# Substitutions in a nanobody modelled against a DUF2283 protein

The target was a DUF2283 domain-containing protein from the TACK group, possibly a single domain of it: MRVEYDRESDILYIKFRDSKIVDTRMLGEDVYVDVGEGGNFVGIEIWRASQNAILPISKDLAEELKATLERSA

The starting binder was a 117-residue nanobody (VHH): EVQLVESGGGLVQPGGSLRLSCVGSGRDLKLFSVGWYRQAPGQEPEFLARITPTDSIRYADSVKGRFTISRDLAKSTVYLQMDYLKPEDTAVYYCNADRKLAGEDAWGQGTQVTVSS

Predicted structure:
Amino acid sequence: MRVEYDRESDILYIKFRDSKIVDTRMLGEDVYVDVGEGGNFVGIEIWRASQNAILPISKDLAEELKATLERSA
Amino acid sequence: EVQLVESGGGLVQPGGSLRLSCVGSGRDLKLFSVGWYRQAPGQEPEFLARITPTDSIRYADSVKGRFTISRDLAKSTVYLQMDYLKPEDTAVYYCNADRKLAGEDAWGQGTQVTVSS
């Protein structure tokens, strides 16, 4: 699994498999799923990722880290 | 697989205009960043313009103000309007469609643009 971000387009990509993409399906506004031959799941593309993914995930991770560090003290 | 075909090249006098078309098939072009490049014989390829799926547009300084990229997704087509053409604009012009992060990339065959008296 690999996660890459392109700043110019503000697109985040989560790649699960290095297969050739044969189709792309829209799951929701700004969310696309790439499918390979035989219906194999390849990856997820998130548009406007700064708003839709990066900021919310970063806040959750920061909160979990803070809680973990406070418990370890 | 995305497939690209350029058209609209030709011979034009200095100061003239041409509009290049890049027609995509096999995949929905709305998913791709589409860009225009050119290469003259013996030269390195030169980036000219790009439009992203999220409608960000970028131009090379050498063509800013003279070239305009646009798209008509209903026709699966990306255009390059070229105005005030100069002899140094003579080259083969290529369109490229890429989804760099997904690992999809394709080039057209090229269309020749010649600016000469």

The target's site combined strands and loops. The strands offered acidic groups (Glu4, Asp6, Asp34, Glu45), aromatic and aliphatic surfaces (Tyr5, Ile11, Tyr13, Tyr32, Trp47), and Lys15 and Thr24. The loops contributed Glu8, Ser9 and Ile21.

All structures and binding outcomes here were computed, not measured. Numbering is sequential along each chain rather than by an antibody scheme, and every substitution was in the binder, whose binding loops are called CDR1, CDR2 and CDR3.

## Design 1: Leu31Phe and Arg99Met

Leu31 in CDR1 lay against the target's Thr24 and Tyr32, while Arg99 in CDR3 formed salt bridges with its Asp34 and Glu45. The variant was predicted to engage the target less strongly than the starting design did.

Phe31 kept the leucine's contacts and reached the target's Trp47, but Met99 rested on its Ile21 instead of the acids. Losing the charge pairing may have outweighed the added aromatic contact, though the effects were not separated.

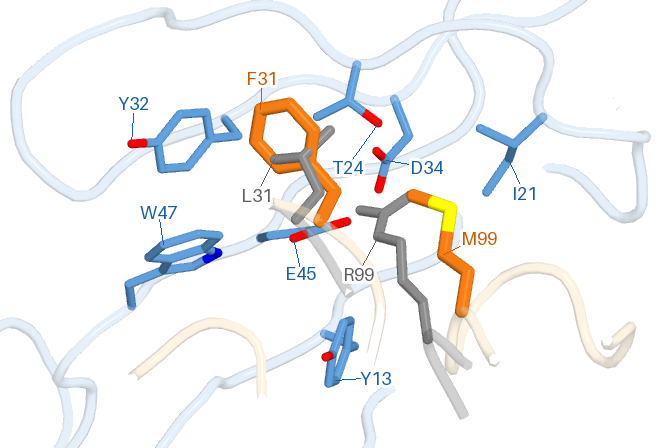
Leu31Phe and Arg99Met near the target's Thr24, Tyr32, Asp34, Glu45 and Trp47, with old side chains gray, new ones orange and target residues blue. Dashes in these pictures mark polar contacts in a single prediction; the discussion ignores those that don't recur across predictions.

## Design 2: Thr54His and Ala102Tyr

Thr54 in CDR2 hydrogen-bonded to the backbone of the target's Ser9 and touched its Ile11 and Trp47. Ala102 in CDR3 met the target's Tyr13 and made a backbone hydrogen bond to its Lys15. Together, the substitutions greatly destabilized the modelled complex.

The binder could not be placed reliably, so its new contacts were unknown. Both replacements were bulkier, and either might have crowded the interface.

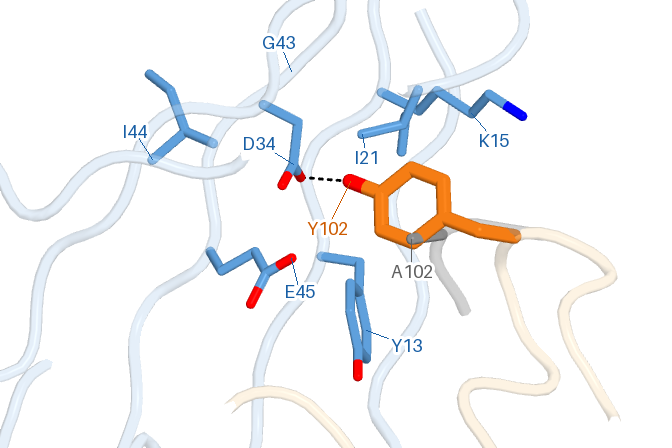
Ala102Tyr with the target's Tyr13, Lys15, Ile21, Asp34 and Glu45.

## Design 3: Arg27Tyr and Gly103Asp

Arg27 in CDR1 hydrogen-bonded to the target's Thr24, whereas Gly103 in CDR3 had no lasting contact. When both substitutions were introduced, the predicted complex was weaker.

Tyr27 hydrogen-bonded to the backbone of the target's Ile21 and Val22, and Asp103 only grazed its Lys15. The binder's Leu101 lost the target's Glu4, Tyr5 and Asp6, so replacing the flexible glycine may have reshaped CDR3.

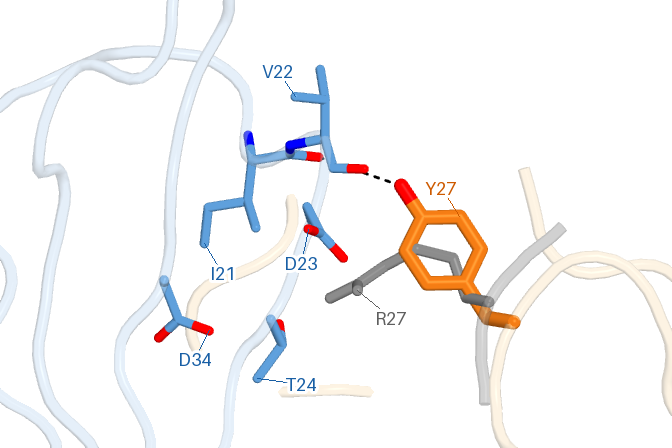
Arg27Tyr beside the target's Ile21, Val22, Asp23 and Thr24.

## Design 4: Ser56His and Leu101Phe

Ser56 in CDR2 hydrogen-bonded to the backbone of the target's Glu8. Leu101 in CDR3 covered the target's Glu4, Tyr5, Asp6, Ile11 and Tyr13. As a result of the substitutions, predicted affinity was gained, and this became the best design so far.

His56 kept the hydrogen bond and also leaned against Glu8. Phe101 retained the leucine's partners except Ile11, and the binder's Lys100 now touched the target's Asp6. A flat ring plausibly suited this strand surface, but either substitution could have supplied the gain.

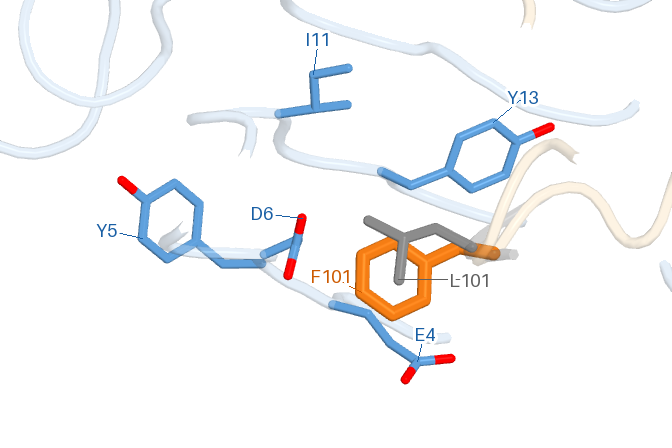
Leu101Phe with the target's Glu4, Tyr5, Asp6, Ile11 and Tyr13.

## Design 5: Arg99Tyr

In the new best design, Arg99 paired with the target's Asp34 and Glu45 and hydrogen-bonded to its Thr24. With tyrosine in its place, computed affinity was lowered.

Tyr99 hydrogen-bonded to the same partners but carried no charge, and the binder's Lys100 lost its salt bridge to the target's Asp6. As with methionine earlier, a neutral side chain seemed a poor substitute for a cation beside these acids.

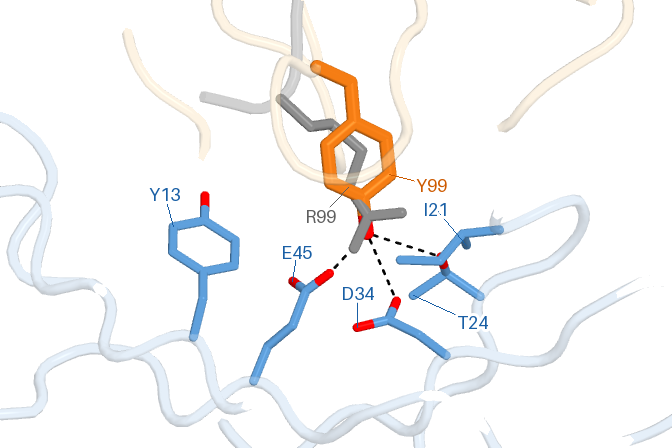
Arg99Tyr with the target's Thr24, Asp34 and Glu45.

## Design 6: Arg27Pro and Phe101Tyr

Arg27 hydrogen-bonded to the target's Thr24, and Phe101 lay across its Glu4, Tyr5, Asp6 and Tyr13. The binder with both substitutions was expected to bind less avidly than the best design so far.

Pro27 made no persistent contact. Tyr101 kept Tyr13 but shifted toward the target's Lys15, Ile21 and Glu45, hydrogen-bonding to its Asp34. The hydroxyl may have drawn the ring away, although the proline could also have been costly.

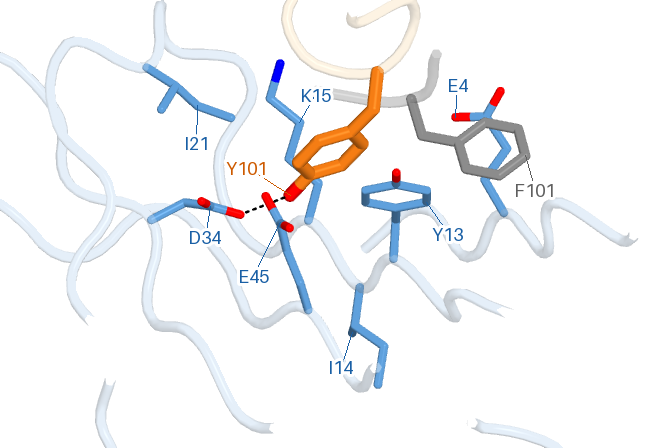
Phe101Tyr among the target's Glu4, Tyr13, Lys15, Ile21, Asp34 and Glu45.

## Design 7: Glu104Phe

Glu104 in CDR3 rested against the target's Ile21. The phenylalanine variant engaged the target more strongly in the prediction and became the best design so far, carrying His56 and Phe101 forward.

Phe104 touched the same isoleucine, probably a better partner for a nonpolar ring than for a carboxylate. Elsewhere, the binder's Leu31 reached the target's Trp47, and Arg27 switched its hydrogen bond from the target's Thr24 to the Ile21 backbone.

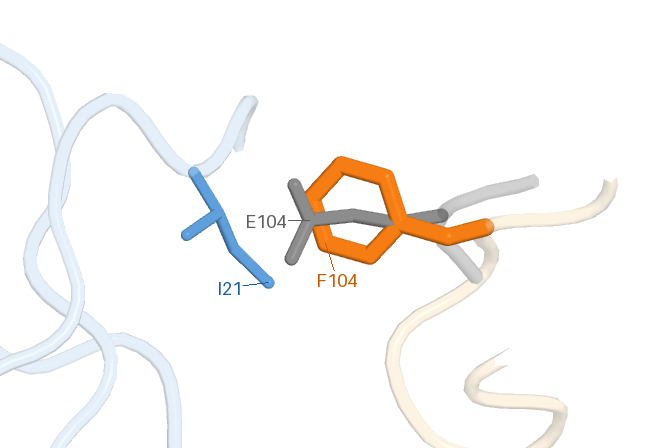
Glu104Phe beside the target's Ile21.

## Design 8: Arg58Ile and Ala102Tyr

Arg58 in CDR2 formed a salt bridge with the target's Glu8, and Ala102 touched its Tyr13. The predicted outcome of replacing both was a much less stable complex.

Ile58 still touched Glu8 but could not balance its charge. Tyr102 spread across the target's Tyr13, Lys15, Ile21 and Asp34, while the binder's Phe104 lost Ile21. Both designs containing Tyr102 fared very poorly, suggesting limited room there, though it was never tried alone.

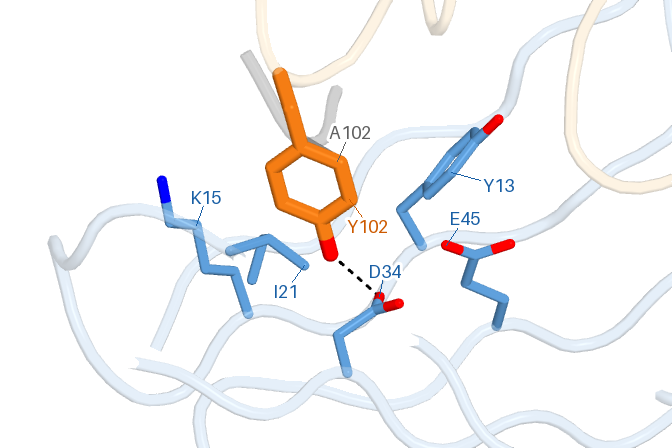
Ala102Tyr near the target's Tyr13, Lys15, Ile21 and Asp34.

## Design 9: Thr52Glu

Thr52 in CDR2 sat against the target's Glu8 and Ser9. When glutamate was introduced, the modelled complex was far weaker.

Glu52 retained only Ser9. The binder's Arg50 lost its salt bridge to Glu8, and Thr54 lost both its Ser9 hydrogen bond and the target's Ile11. A longer side chain probably disturbed this close fit, with repulsion from Glu8 perhaps adding to the cost.

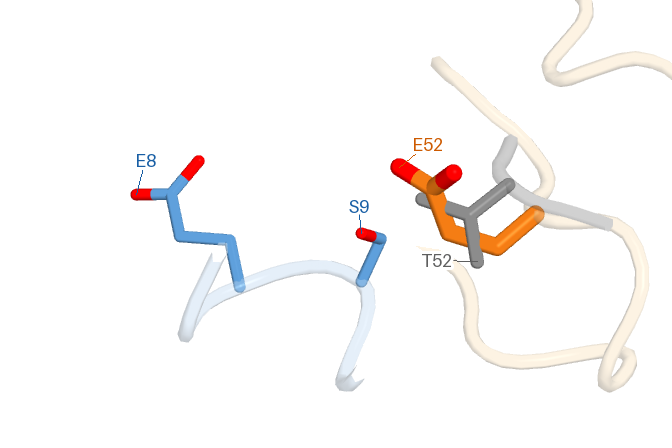
Thr52Glu with the target's Glu8 and Ser9.

## Design 10: His56Arg

His56 leaned against the target's Glu8. With arginine there, predicted affinity was neither clearly gained nor lost, so histidine stayed.

Arg56 hydrogen-bonded to the backbone of the target's Arg7 and Glu8 and formed a salt bridge with its Asp10. These added bonds did not explain the flat result, though the cost of shedding water and ordering a long side chain may have offset them.

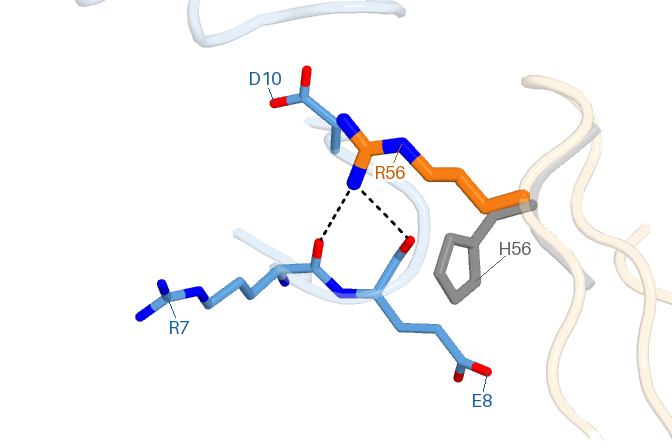
His56Arg with the target's Arg7, Glu8 and Asp10.

## Design 11: Arg58Thr and Phe101Arg

Arg58 paired with the target's Glu8, while Phe101 covered its Glu4, Tyr5, Asp6 and Tyr13. Relative to the best design so far, the double substitution lowered computed affinity.

Thr58 offered Glu8 only a hydrogen bond. Arg101 turned toward the target's Ile11, Tyr13 and Glu45, forming a salt bridge with the last, and the binder's Lys100 lost Asp6. The new charge pair apparently did not repay the combined losses.

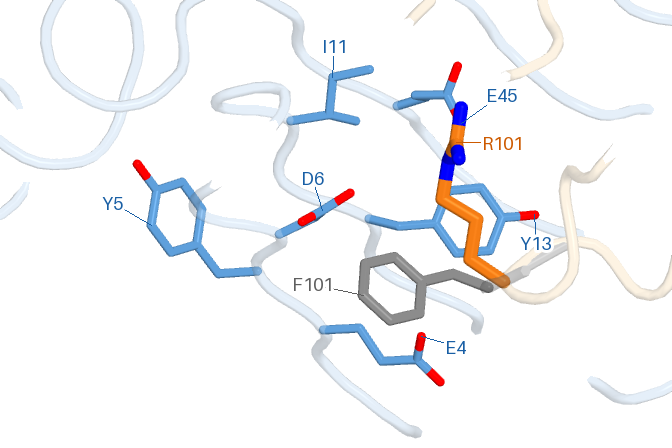
Phe101Arg among the target's Glu4, Asp6, Ile11, Tyr13 and Glu45.

## Design 12: Phe101Asn

Phe101 spanned the target's strand from Glu4 to Asp6, along with Tyr13. The binder with asparagine there was expected to bind less avidly.

Asn101 reached only Glu4 and Tyr13, and the binder's Lys100 again lost its salt bridge to Asp6. This lone substitution suggested that the patch favored broad nonpolar coverage over a small polar group.

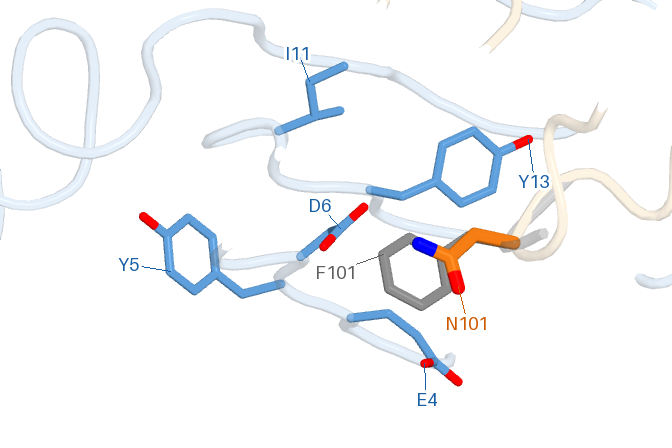
Phe101Asn with the target's Glu4, Tyr5, Asp6 and Tyr13.

## Design 13: Arg27Val and Thr52Leu

Arg27 hydrogen-bonded to the backbone of the target's Ile21, and Thr52 touched its Glu8 and Ser9. The variant was predicted to engage the target far less strongly than the best design so far.

No dependable binding arrangement emerged. Leucine, like glutamate earlier, may have been too large at position 52, but valine also removed the side chain's hydrogen-bonding ability at 27.

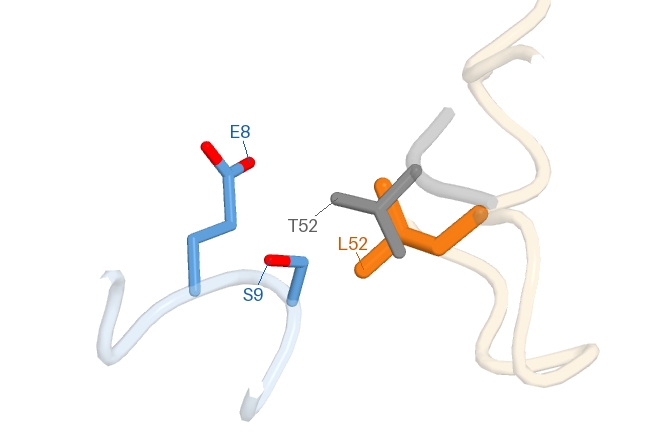
Thr52Leu beside the target's Glu8 and Ser9.

## Design 14: Lys100His and Phe101Ala

Lys100 in CDR3 formed a salt bridge with the target's Asp6, next to Phe101 on its Glu4, Tyr5, Asp6 and Tyr13. Replacing both destabilized the predicted complex.

His100 merely brushed Glu4, and Ala101 kept only Glu4 and Tyr13. Reduced coverage and the missing charge pair could each have contributed.

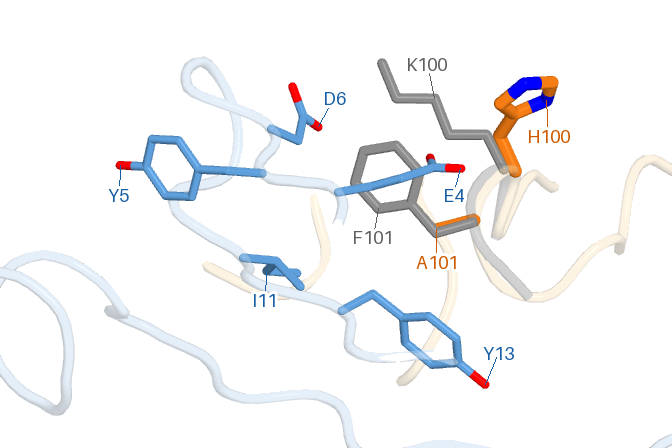
Lys100His and Phe101Ala near the target's Glu4, Tyr5, Asp6 and Tyr13.

## Design 15: Phe101Leu and Phe104Glu

Phe101 lay on the target's Glu4, Tyr5, Asp6 and Tyr13, and Phe104 on its Ile21. When both reverted to their starting residues, leaving His56 as the only change, the modelled complex was weaker than with the best design so far.

Leu101 regained the target's Ile11 and Glu104 still touched Ile21, but the binder's Lys100 no longer lay against Asp6. The result agreed with the earlier benefit of Phe104, without settling whether phenylalanine surpassed leucine at 101.

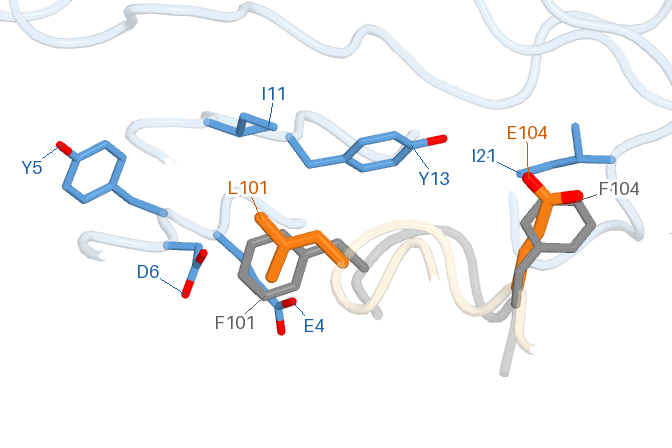
Phe101Leu and Phe104Glu with the target's Glu4, Tyr5, Asp6, Ile11, Tyr13 and Ile21.

## Design 16: Pro53Thr

Pro53 in CDR2 nestled against the target's Ile11 and Trp47. As a result of the substitution, much predicted affinity was lost.

Thr53 kept only Trp47. The binder's Thr54 also lost Ile11, and Arg50 lost its salt bridge to the target's Glu8. Proline probably both supplied nonpolar contact and held the loop in shape.

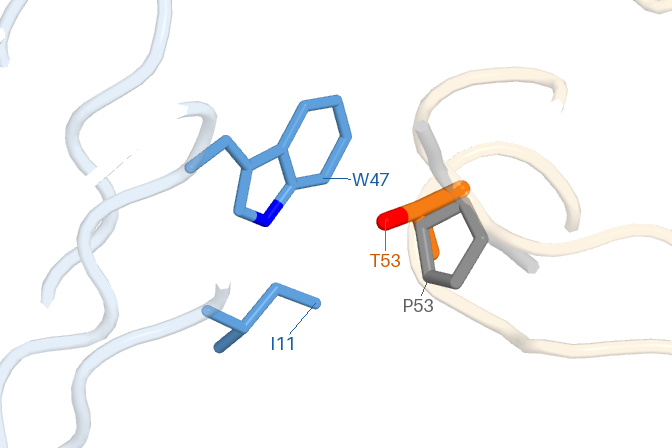
Pro53Thr with the target's Ile11 and Trp47.

## What the predictions favor against this target

Design 7 was the best overall, carrying Ser56His, Leu101Phe and Glu104Phe: EVQLVESGGGLVQPGGSLRLSCVGSGRDLKLFSVGWYRQAPGQEPEFLARITPTDHIRYADSVKGRFTISRDLAKSTVYLQMDYLKPEDTAVYYCNADRKFAGFDAWGQGTQVTVSS

It was predicted to bind better than the starting design, with moderate confidence in the modelled interface.

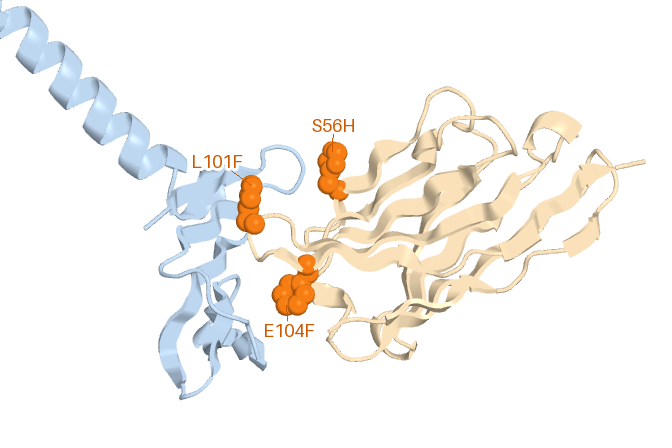
The final complex, with the target pale blue, the binder pale orange and side chains differing from the start as orange spheres.

In CDR3, the predictions favor large nonpolar side chains: phenylalanine at 104 against the target's Ile21, the only gain isolated by a single substitution, and at 101 over its Glu4 to Asp6 strand and Tyr13. They also favor positive charges facing the target's acids, with Arg99 at Asp34 and Glu45 and, less directly tested, Lys100 at Asp6 and Arg50 and Arg58 at Glu8.

In CDR2, they favor compact Thr52 beside the target's Glu8 and Ser9, and rigid Pro53 against its Ile11 and Trp47. Position 56 accepted histidine or arginine about equally.

The predictions argue against enlarging position 52, replacing Pro53, neutralizing Arg99 or putting a small polar residue at 101. More tentatively, since those substitutions came in pairs, they discourage bulk at 54 and 102.